The binder covers a mostly helical surface of a Bacillales protein containing a bacterial toxin 28 domain, where leucine and aromatic side chains lie among charged ones. It is a helical minibinder of 93 residues. All structures and outcomes here are computed, and no experiment backs them.

Target sequence: MNQQERTYSHLTEMDLKGAQRDLDGNPVPKPGGGYYDHAQEVSDAYRGLVDMKKSWEGVLRDPNLDTELRQLYTFKLDEVDVSMKKIEDMFAPHGGVFPPK

Starting binder: GGREFLREFLEVMREFEEKHGSGRELLEKPIDLSDPELRRIHEKLERAQDRLSDAEWREIFRVLIRKAREEGSPSAYIILRRYFTGYALELYQ

Predicted starting complex, target first:
């Protein structure tokens, strides 16, 4: 679980660049034909970030949480918030991460 | 042990933030990979963090701490926050 949390909290710059290319209509070609779908990967990761944020907010609501743990989970939330904002800003011109209708 | 690592990690983070600005604002900065040592560390962490031994984690930690404290490197701070928060949580538990 903790390694999965680390993985989901750190989208790479390359993943975000790939997603931006997809949204701009210029996707990265695969060597064997077709294209990567980084926008879908980032959108899936965003859903994971939403779930992790809710979980960690729940941990931080405990008034008896150890002070050092509180700081570590606050660090994790900050990372998630920054990542979510980047993704939200990227997708906003294209109907949002979960496009409404 | 793990408690000593956690205390040092949090102390360095607090000291950097007191001197250089809020952690949230610092995290919004791009990582400057013009430093070859930071570039190699960042690539290793992105590609292979699941394969690193505790000794390798501790070696990388020492380099990043030195760059944060002695050079005031925001990029070293960001890499520490991004990758070593999870490592600290694992050691704490």
């Amino acid at each position: 679980m903790n390694q999965q949390e680390r993985t989901y909290s750190h989208l790479t710059e390359m993943d975000l660049k790939g997603a931006q290319r997809d949204l701009d209509g210029n996707p990265v070609p695969k060597p064997g034909g077709g294209y990567y779908d980084h926008a879908q990967e980032v959108s899936d990761a965003y859903r994971g970030l939403v779930d992790m944020k809710k979980s960690w907010e729940g941990v931080l609501r405990d008034p008896n949480l150890d002070t050092e743990l509180r700081q570590l989970y606050t660090f994790k939330l900050d990372e998630v918030d920054v990542s979510m904002k980047k993704i939200e800003d990227m997708f906003a011109p294209h109907g949002g991460v979960f496009p409404p209708k | 042990g793990g408690r000593e690592f956690l205390r040092e990690f949090l102390e360095v983070m607090r000291e950097f933030e007191e001197k250089h600005g809020s952690g949230r604002e610092l995290l919004e900065k791009p990582i400057d990979l013009s430093d070859p040592e930071l570039r190699r560390i960042h690539e290793k962490l992105e590609r292979a963090q699941d394969r690193l031994s505790d000794a390798e984690w501790r070696e990388i930690f020492r380099v990043l701490i030195r760059k944060a404290r002695e050079e005031g490197s925001p990029s070293a701070y960001i890499i520490l926050r991004r990758y070593f928060t999870g490592y600290a949580l694992e050691l704490y538990q």

Each variant is built on and compared with the incumbent, the best design so far. Residues are the binder's unless marked as the target's.

Problem. After p.Glu46Arg and p.Arg81Met, how well is the binder predicted to bind?

Solution. Probably better than before, and both mutations carry forward. In helix 5, Met81 keeps Arg81's contact with target Phe75, trading a salt bridge to target Asp78 for packing against target Glu79. In helix 3, Arg46 reaches target Ser9 as well as Thr12. The pose shifts, and neither mutation can take sole credit.

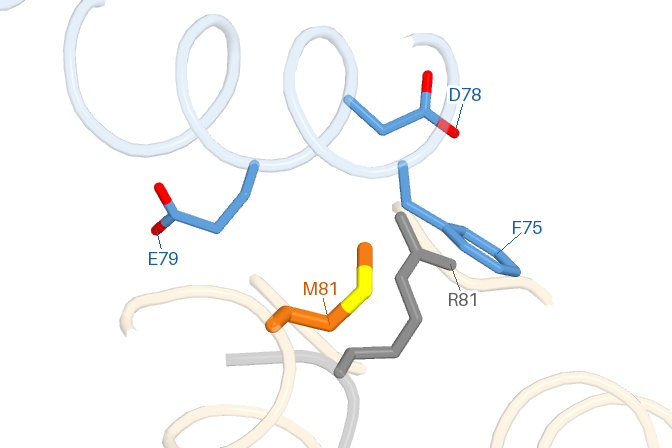
Mutation p.Arg81Met, old side chain gray and new orange, with target Phe75, Asp78 and Glu79 in blue. Each close-up shows one of several predicted models, with close polar atoms joined by dashes; only those that persist from model to model count as bonds in the text.

Problem. Would you keep or drop the variant with p.Leu45Val and p.Met81Leu?

Solution. Either way, predicted binding is about the same, so the incumbent stays. Leu81 meets target Phe75 and Glu79 as methionine does, suggesting that either hydrophobic side chain serves. Position 45 has no lasting target contact in either form.

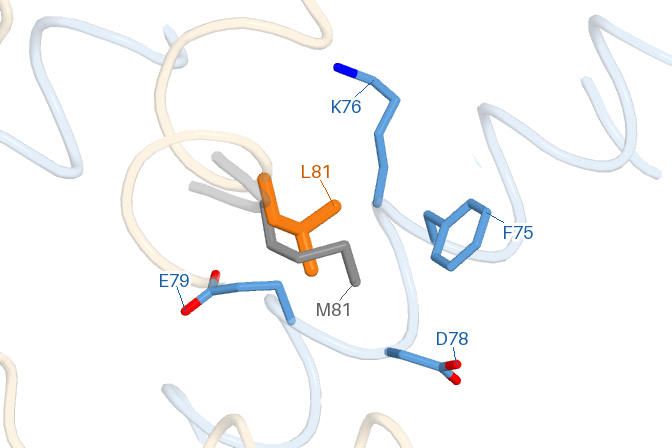
Mutation p.Met81Leu beside target Phe75, Lys76, Asp78 and Glu79.

Problem. Is p.Tyr83Trp with p.Gly86His deleterious to binding?

Solution. Yes, it is predicted to be deleterious. Trp83 still lies against target Tyr8 but loses tyrosine's hydrogen bond to that backbone. His86 reaches target Asn2 and Glu5, whereas glycine only grazes the target. The lost bond or the added bulk in helix 5 may outweigh those gains.

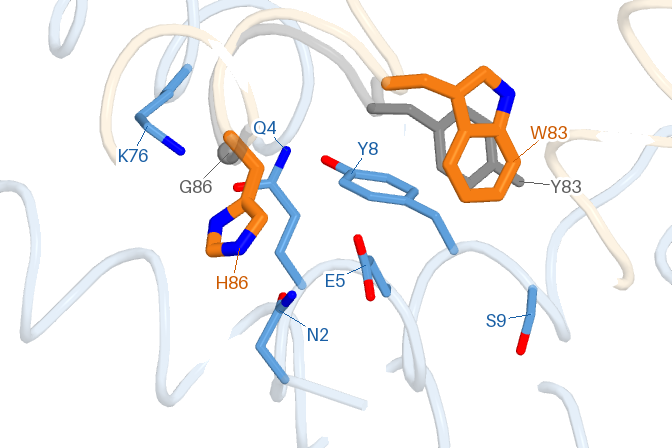
Mutations p.Tyr83Trp and p.Gly86His near target Asn2, Glu5 and Tyr8.

Problem. Is the variant with p.Glu17Trp and p.Arg82Val going to bind worse?

Solution. Yes, worse, as modelled. Trp17 covers target Phe75, Asp78 and Glu79, where glutamate hardly reaches, and the pose shifts. Val82 retains contact with target Tyr8 but loses arginine's salt bridge to target Glu79 and backbone hydrogen bond to target Gln4. The extra packing apparently cannot compensate.

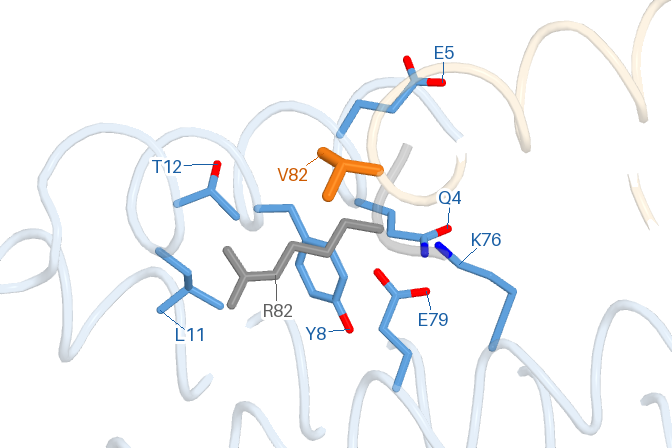
Mutation p.Arg82Val among target Gln4, Tyr8 and Glu79.

Problem. What is the binding verdict on p.Met81Arg with p.Arg82Leu?

Solution. Unfavorable: weaker binding is expected. Arg81 takes over the salt bridge to target Glu79, while Leu82 keeps none of arginine's contacts. A positive charge one position earlier seems a poor substitute.

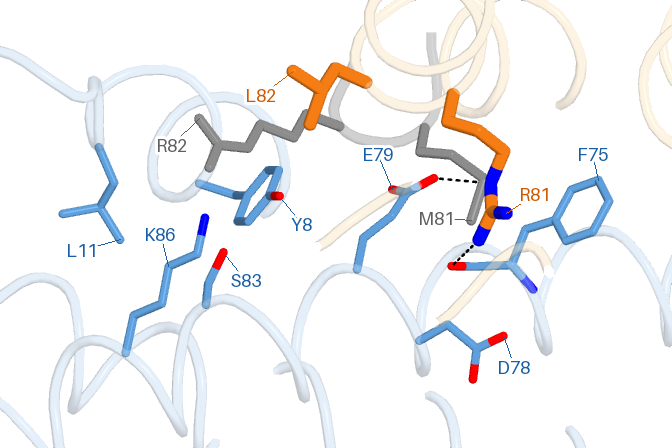
Mutations p.Met81Arg and p.Arg82Leu with target Tyr8, Phe75 and Glu79.

Problem. After p.Met13Leu and p.Leu26Ala, what binding is expected?

Solution. Probably weaker than before. Leu13, like methionine, meets target Phe75, and position 26 has no stable target contact either way. Neighboring Leu27 loses touch with target Asp78, so trimming helix 2 may unsettle it, but the contacts give no clear cause.

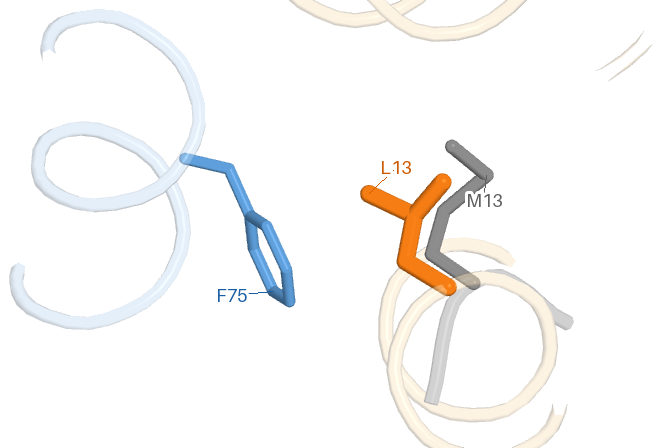
Mutation p.Met13Leu beside target Phe75.

Problem. Would you keep or drop p.Glu28Asp with p.Tyr83Met?

Solution. Drop it; predicted binding suffers. Asp28 gains a backbone hydrogen bond to target Lys86, which glutamate only brushes. Met83 rests against target Glu5, giving up tyrosine's packing and hydrogen bond at target Tyr8. Like tryptophan, it lacks the hydroxyl, a plausible shared cause.

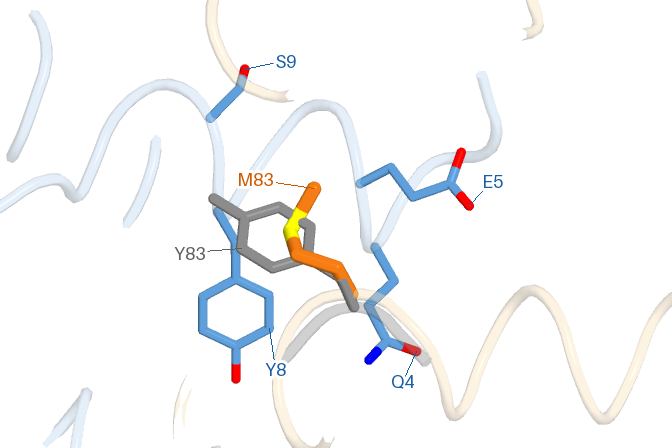
Mutation p.Tyr83Met near target Glu5 and Tyr8.

Problem. Are p.Leu6His and p.Ala48Tyr together deleterious?

Solution. Yes, severely so in the prediction, which yields no reliable pose. In the incumbent, Leu6 of helix 1 lies against target Glu68 and Leu72, while loop residue Ala48 makes no lasting contact. Polar histidine may suit that packing poorly, though the bulky tyrosine could also be responsible.

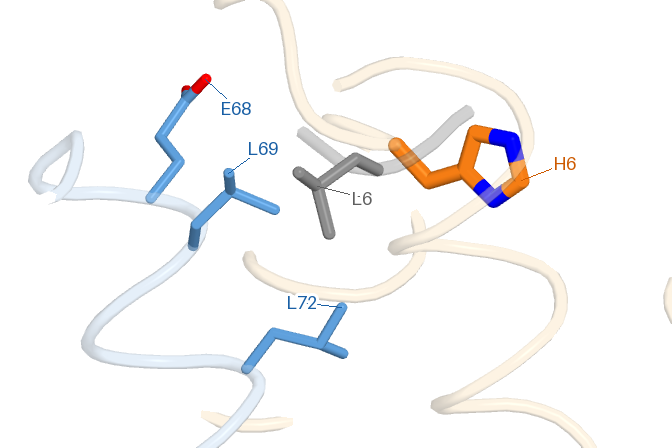
Mutation p.Leu6His, overlaid on the incumbent's pose, with target Glu68, Leu69 and Leu72.

Problem. Will the variant with p.Glu17Gly and p.Tyr92Arg bind worse?

Solution. Yes, it is predicted to bind far worse. Arg92 still touches target Leu69, and position 17 loses only a glancing contact with target Phe75, so these contacts explain little. Glycine may loosen helix 1, and arginine may cover a leucine less well than an aromatic ring does.

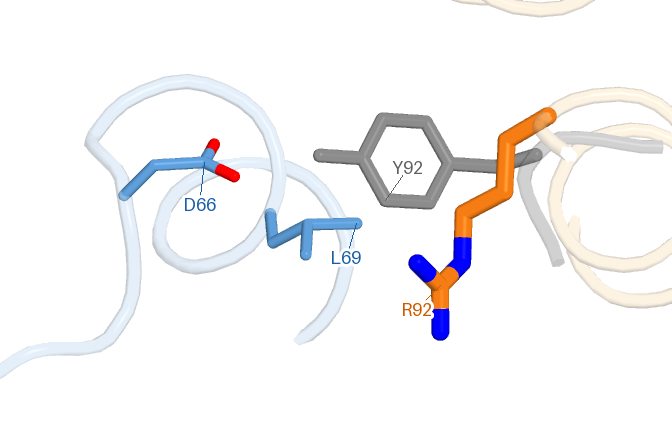
Mutation p.Tyr92Arg beside target Asp66 and Leu69.

Problem. What is the verdict on p.Leu45Asn with p.Arg82Val?

Solution. Unfavorable: much weaker predicted binding, with no trustworthy placement on the target. Valine again cannot supply Arg82's salt bridge to target Glu79. Leu45 has no persistent target contact, so polar asparagine might instead disturb the binder's own packing.

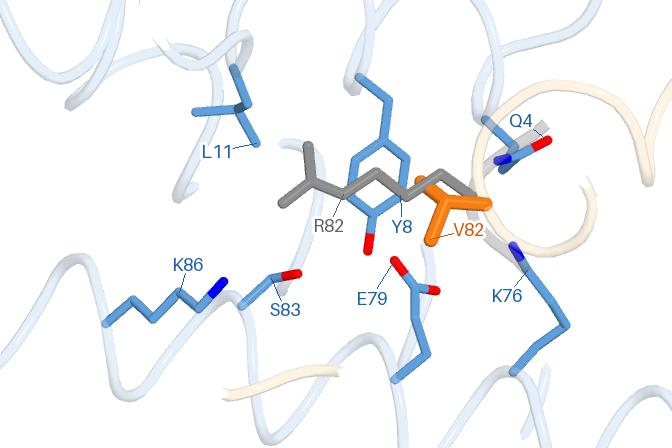
Mutation p.Arg82Val with target Gln4, Tyr8, Glu79 and Lys86.

Problem. After p.Arg46Asp and p.Met81Arg, how well is the binder expected to bind?

Solution. Probably less well than before. Asp46 keeps target Thr12 but loses target Ser9, and Arg81 exchanges packing against target Glu79 for its original bridge to target Asp78. The pose shifts. This nearly reverses the first variant, again without separating the two positions.

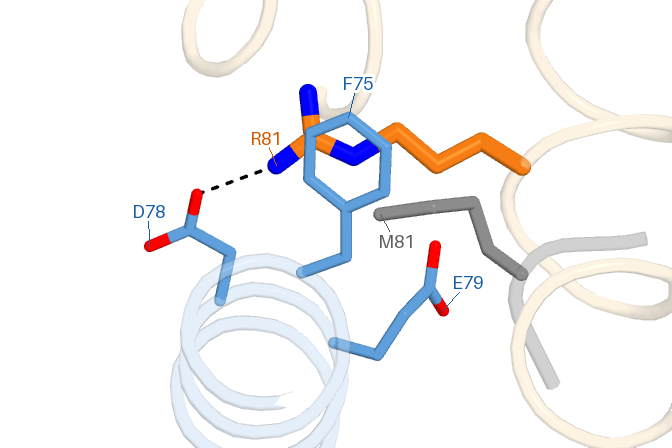
Mutation p.Met81Arg beside target Phe75, Asp78 and Glu79.

Problem. Would you keep or drop p.Phe9Met with p.Met81Glu?

Solution. Either way; computed binding hardly moves, and the incumbent remains. Met9 preserves phenylalanine's contact with target Leu72. In a shifted pose, Glu81 forms a salt bridge to target Lys76, perhaps offsetting lost packing and the nearby negative charge of target Glu79.

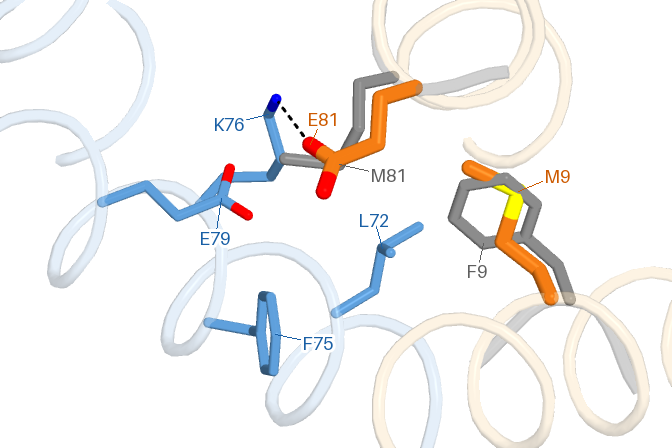
Mutations p.Phe9Met and p.Met81Glu, the old binder overlaid on the new pose, with target Leu72, Phe75, Lys76 and Glu79.

Problem. Is p.Arg46Thr with p.Gln49Glu deleterious?

Solution. No, it is predicted to be highly advantageous, and both mutations join the incumbent. Thr46 keeps arginine's contacts with target Ser9 and Thr12, while loop position 49 loses a faint contact with target Met1. Elsewhere, Arg82 gains a hydrogen bond to target Ser83 and escapes the like charge of target Lys86, and Arg24 packs against target Asp78. Compact threonine or the reduced positive charge may let the binder seat better, but neither mutation is tested alone.

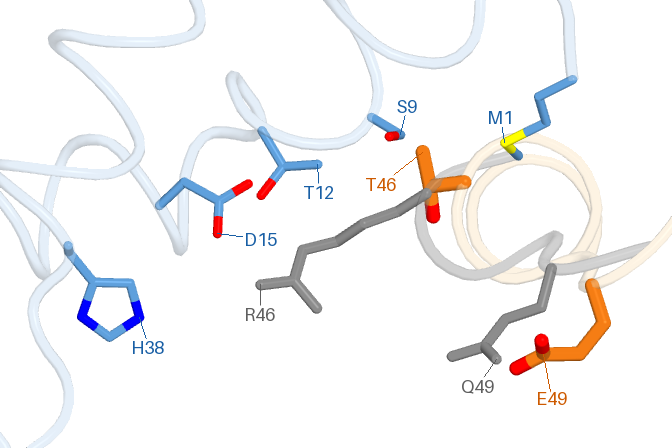
Mutations p.Arg46Thr and p.Gln49Glu near target Met1, Ser9 and Thr12.

Problem. Is the variant with p.Leu6Ala and p.Tyr83Ala going to bind worse?

Solution. Yes, far worse, as computed. Ala6 no longer reaches target Glu68 or Leu72, and Ala83 merely skims target Tyr8, without the hydrogen bond. The pose shifts, plausibly because two separate patches lose packing at once.

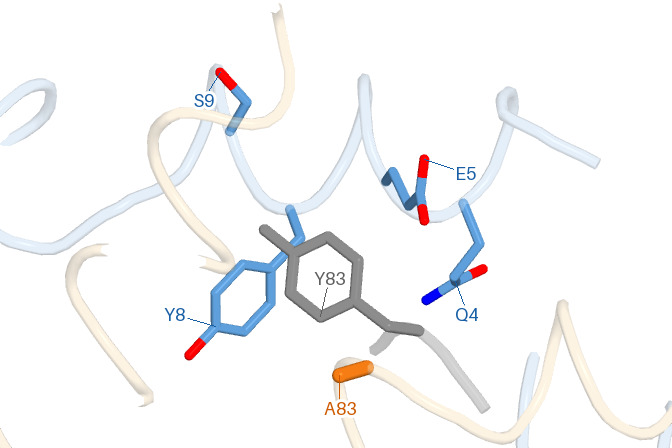
Mutation p.Tyr83Ala near target Gln4, Glu5 and Tyr8.

Problem. What is the binding verdict on p.Leu27Met with p.His42Arg?

Solution. Unfavorable: far weaker predicted binding. Met27 retains target Glu79 and Val82 but loses target Asp78. Arg42 keeps target Thr12 and adds a salt bridge to target Glu13. However, Arg82 and Tyr83 lose hydrogen bonds, which may cost more than the new bridge returns.

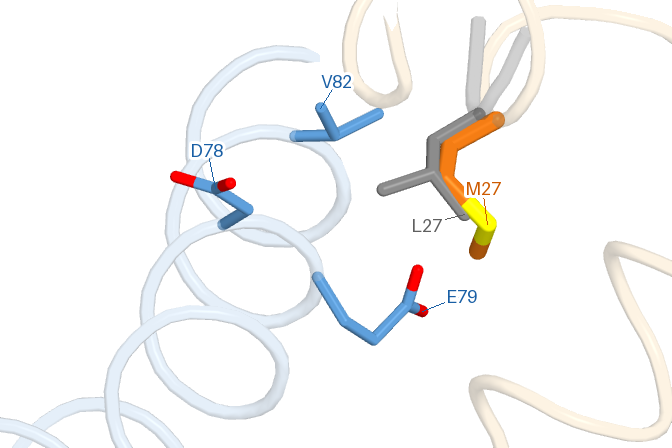
Mutation p.Leu27Met beside target Asp78, Glu79 and Val82.

Problem. After p.Lys29Gln and p.Arg47Leu, what binding is predicted?

Solution. Probably much weaker than before. Neither position does more than graze the target, before or after. Yet His42 and Thr46 both lose target Thr12, and Thr46 also loses target Ser9, suggesting an indirect disturbance of helix 3.

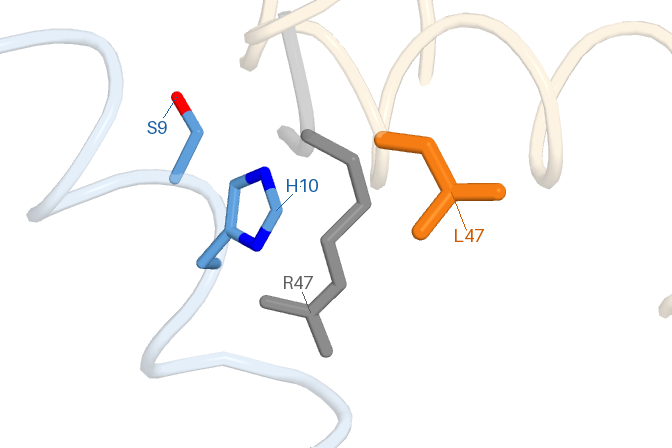
Mutation p.Arg47Leu near target Ser9 and His10.

The best design carries p.Glu46Thr, p.Gln49Glu and p.Arg81Met relative to the start. It is predicted to bind far better, with a confidently modelled interface.

Final binder: GGREFLREFLEVMREFEEKHGSGRELLEKPIDLSDPELRRIHEKLTRAEDRLSDAEWREIFRVLIRKAREEGSPSAYIILMRYFTGYALELYQ

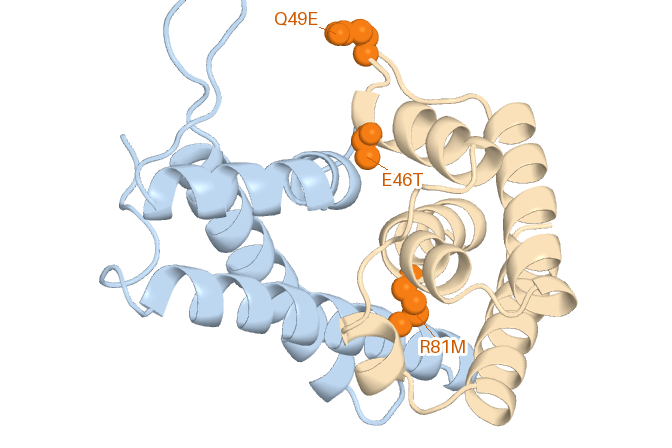
The whole final complex, target pale blue and binder pale orange, with side chains that differ from the start as orange spheres.

The predictions favor hydrophobic cover for target Leu69, Leu72 and Phe75, supplied by binder Leu6, Phe9, Leu10, Met13, Met81, Leu89 and Tyr92. They also favor Arg82 facing target Glu79 and Ser83, Tyr83 bonded to the backbone of target Tyr8, and Leu27 against target Asp78 and Val82. Thr46, paired with Glu49, does best at target Ser9 and Thr12. Position 81 appears to tolerate leucine or glutamate, but arginine there accompanies poorer predicted binding.

Because the mutations come in pairs, the cautions are inferences: avoid replacing Arg82 or Tyr83, making Leu6 small or polar, putting glycine in helix 1, or adding a contact at the expense of established hydrogen bonds.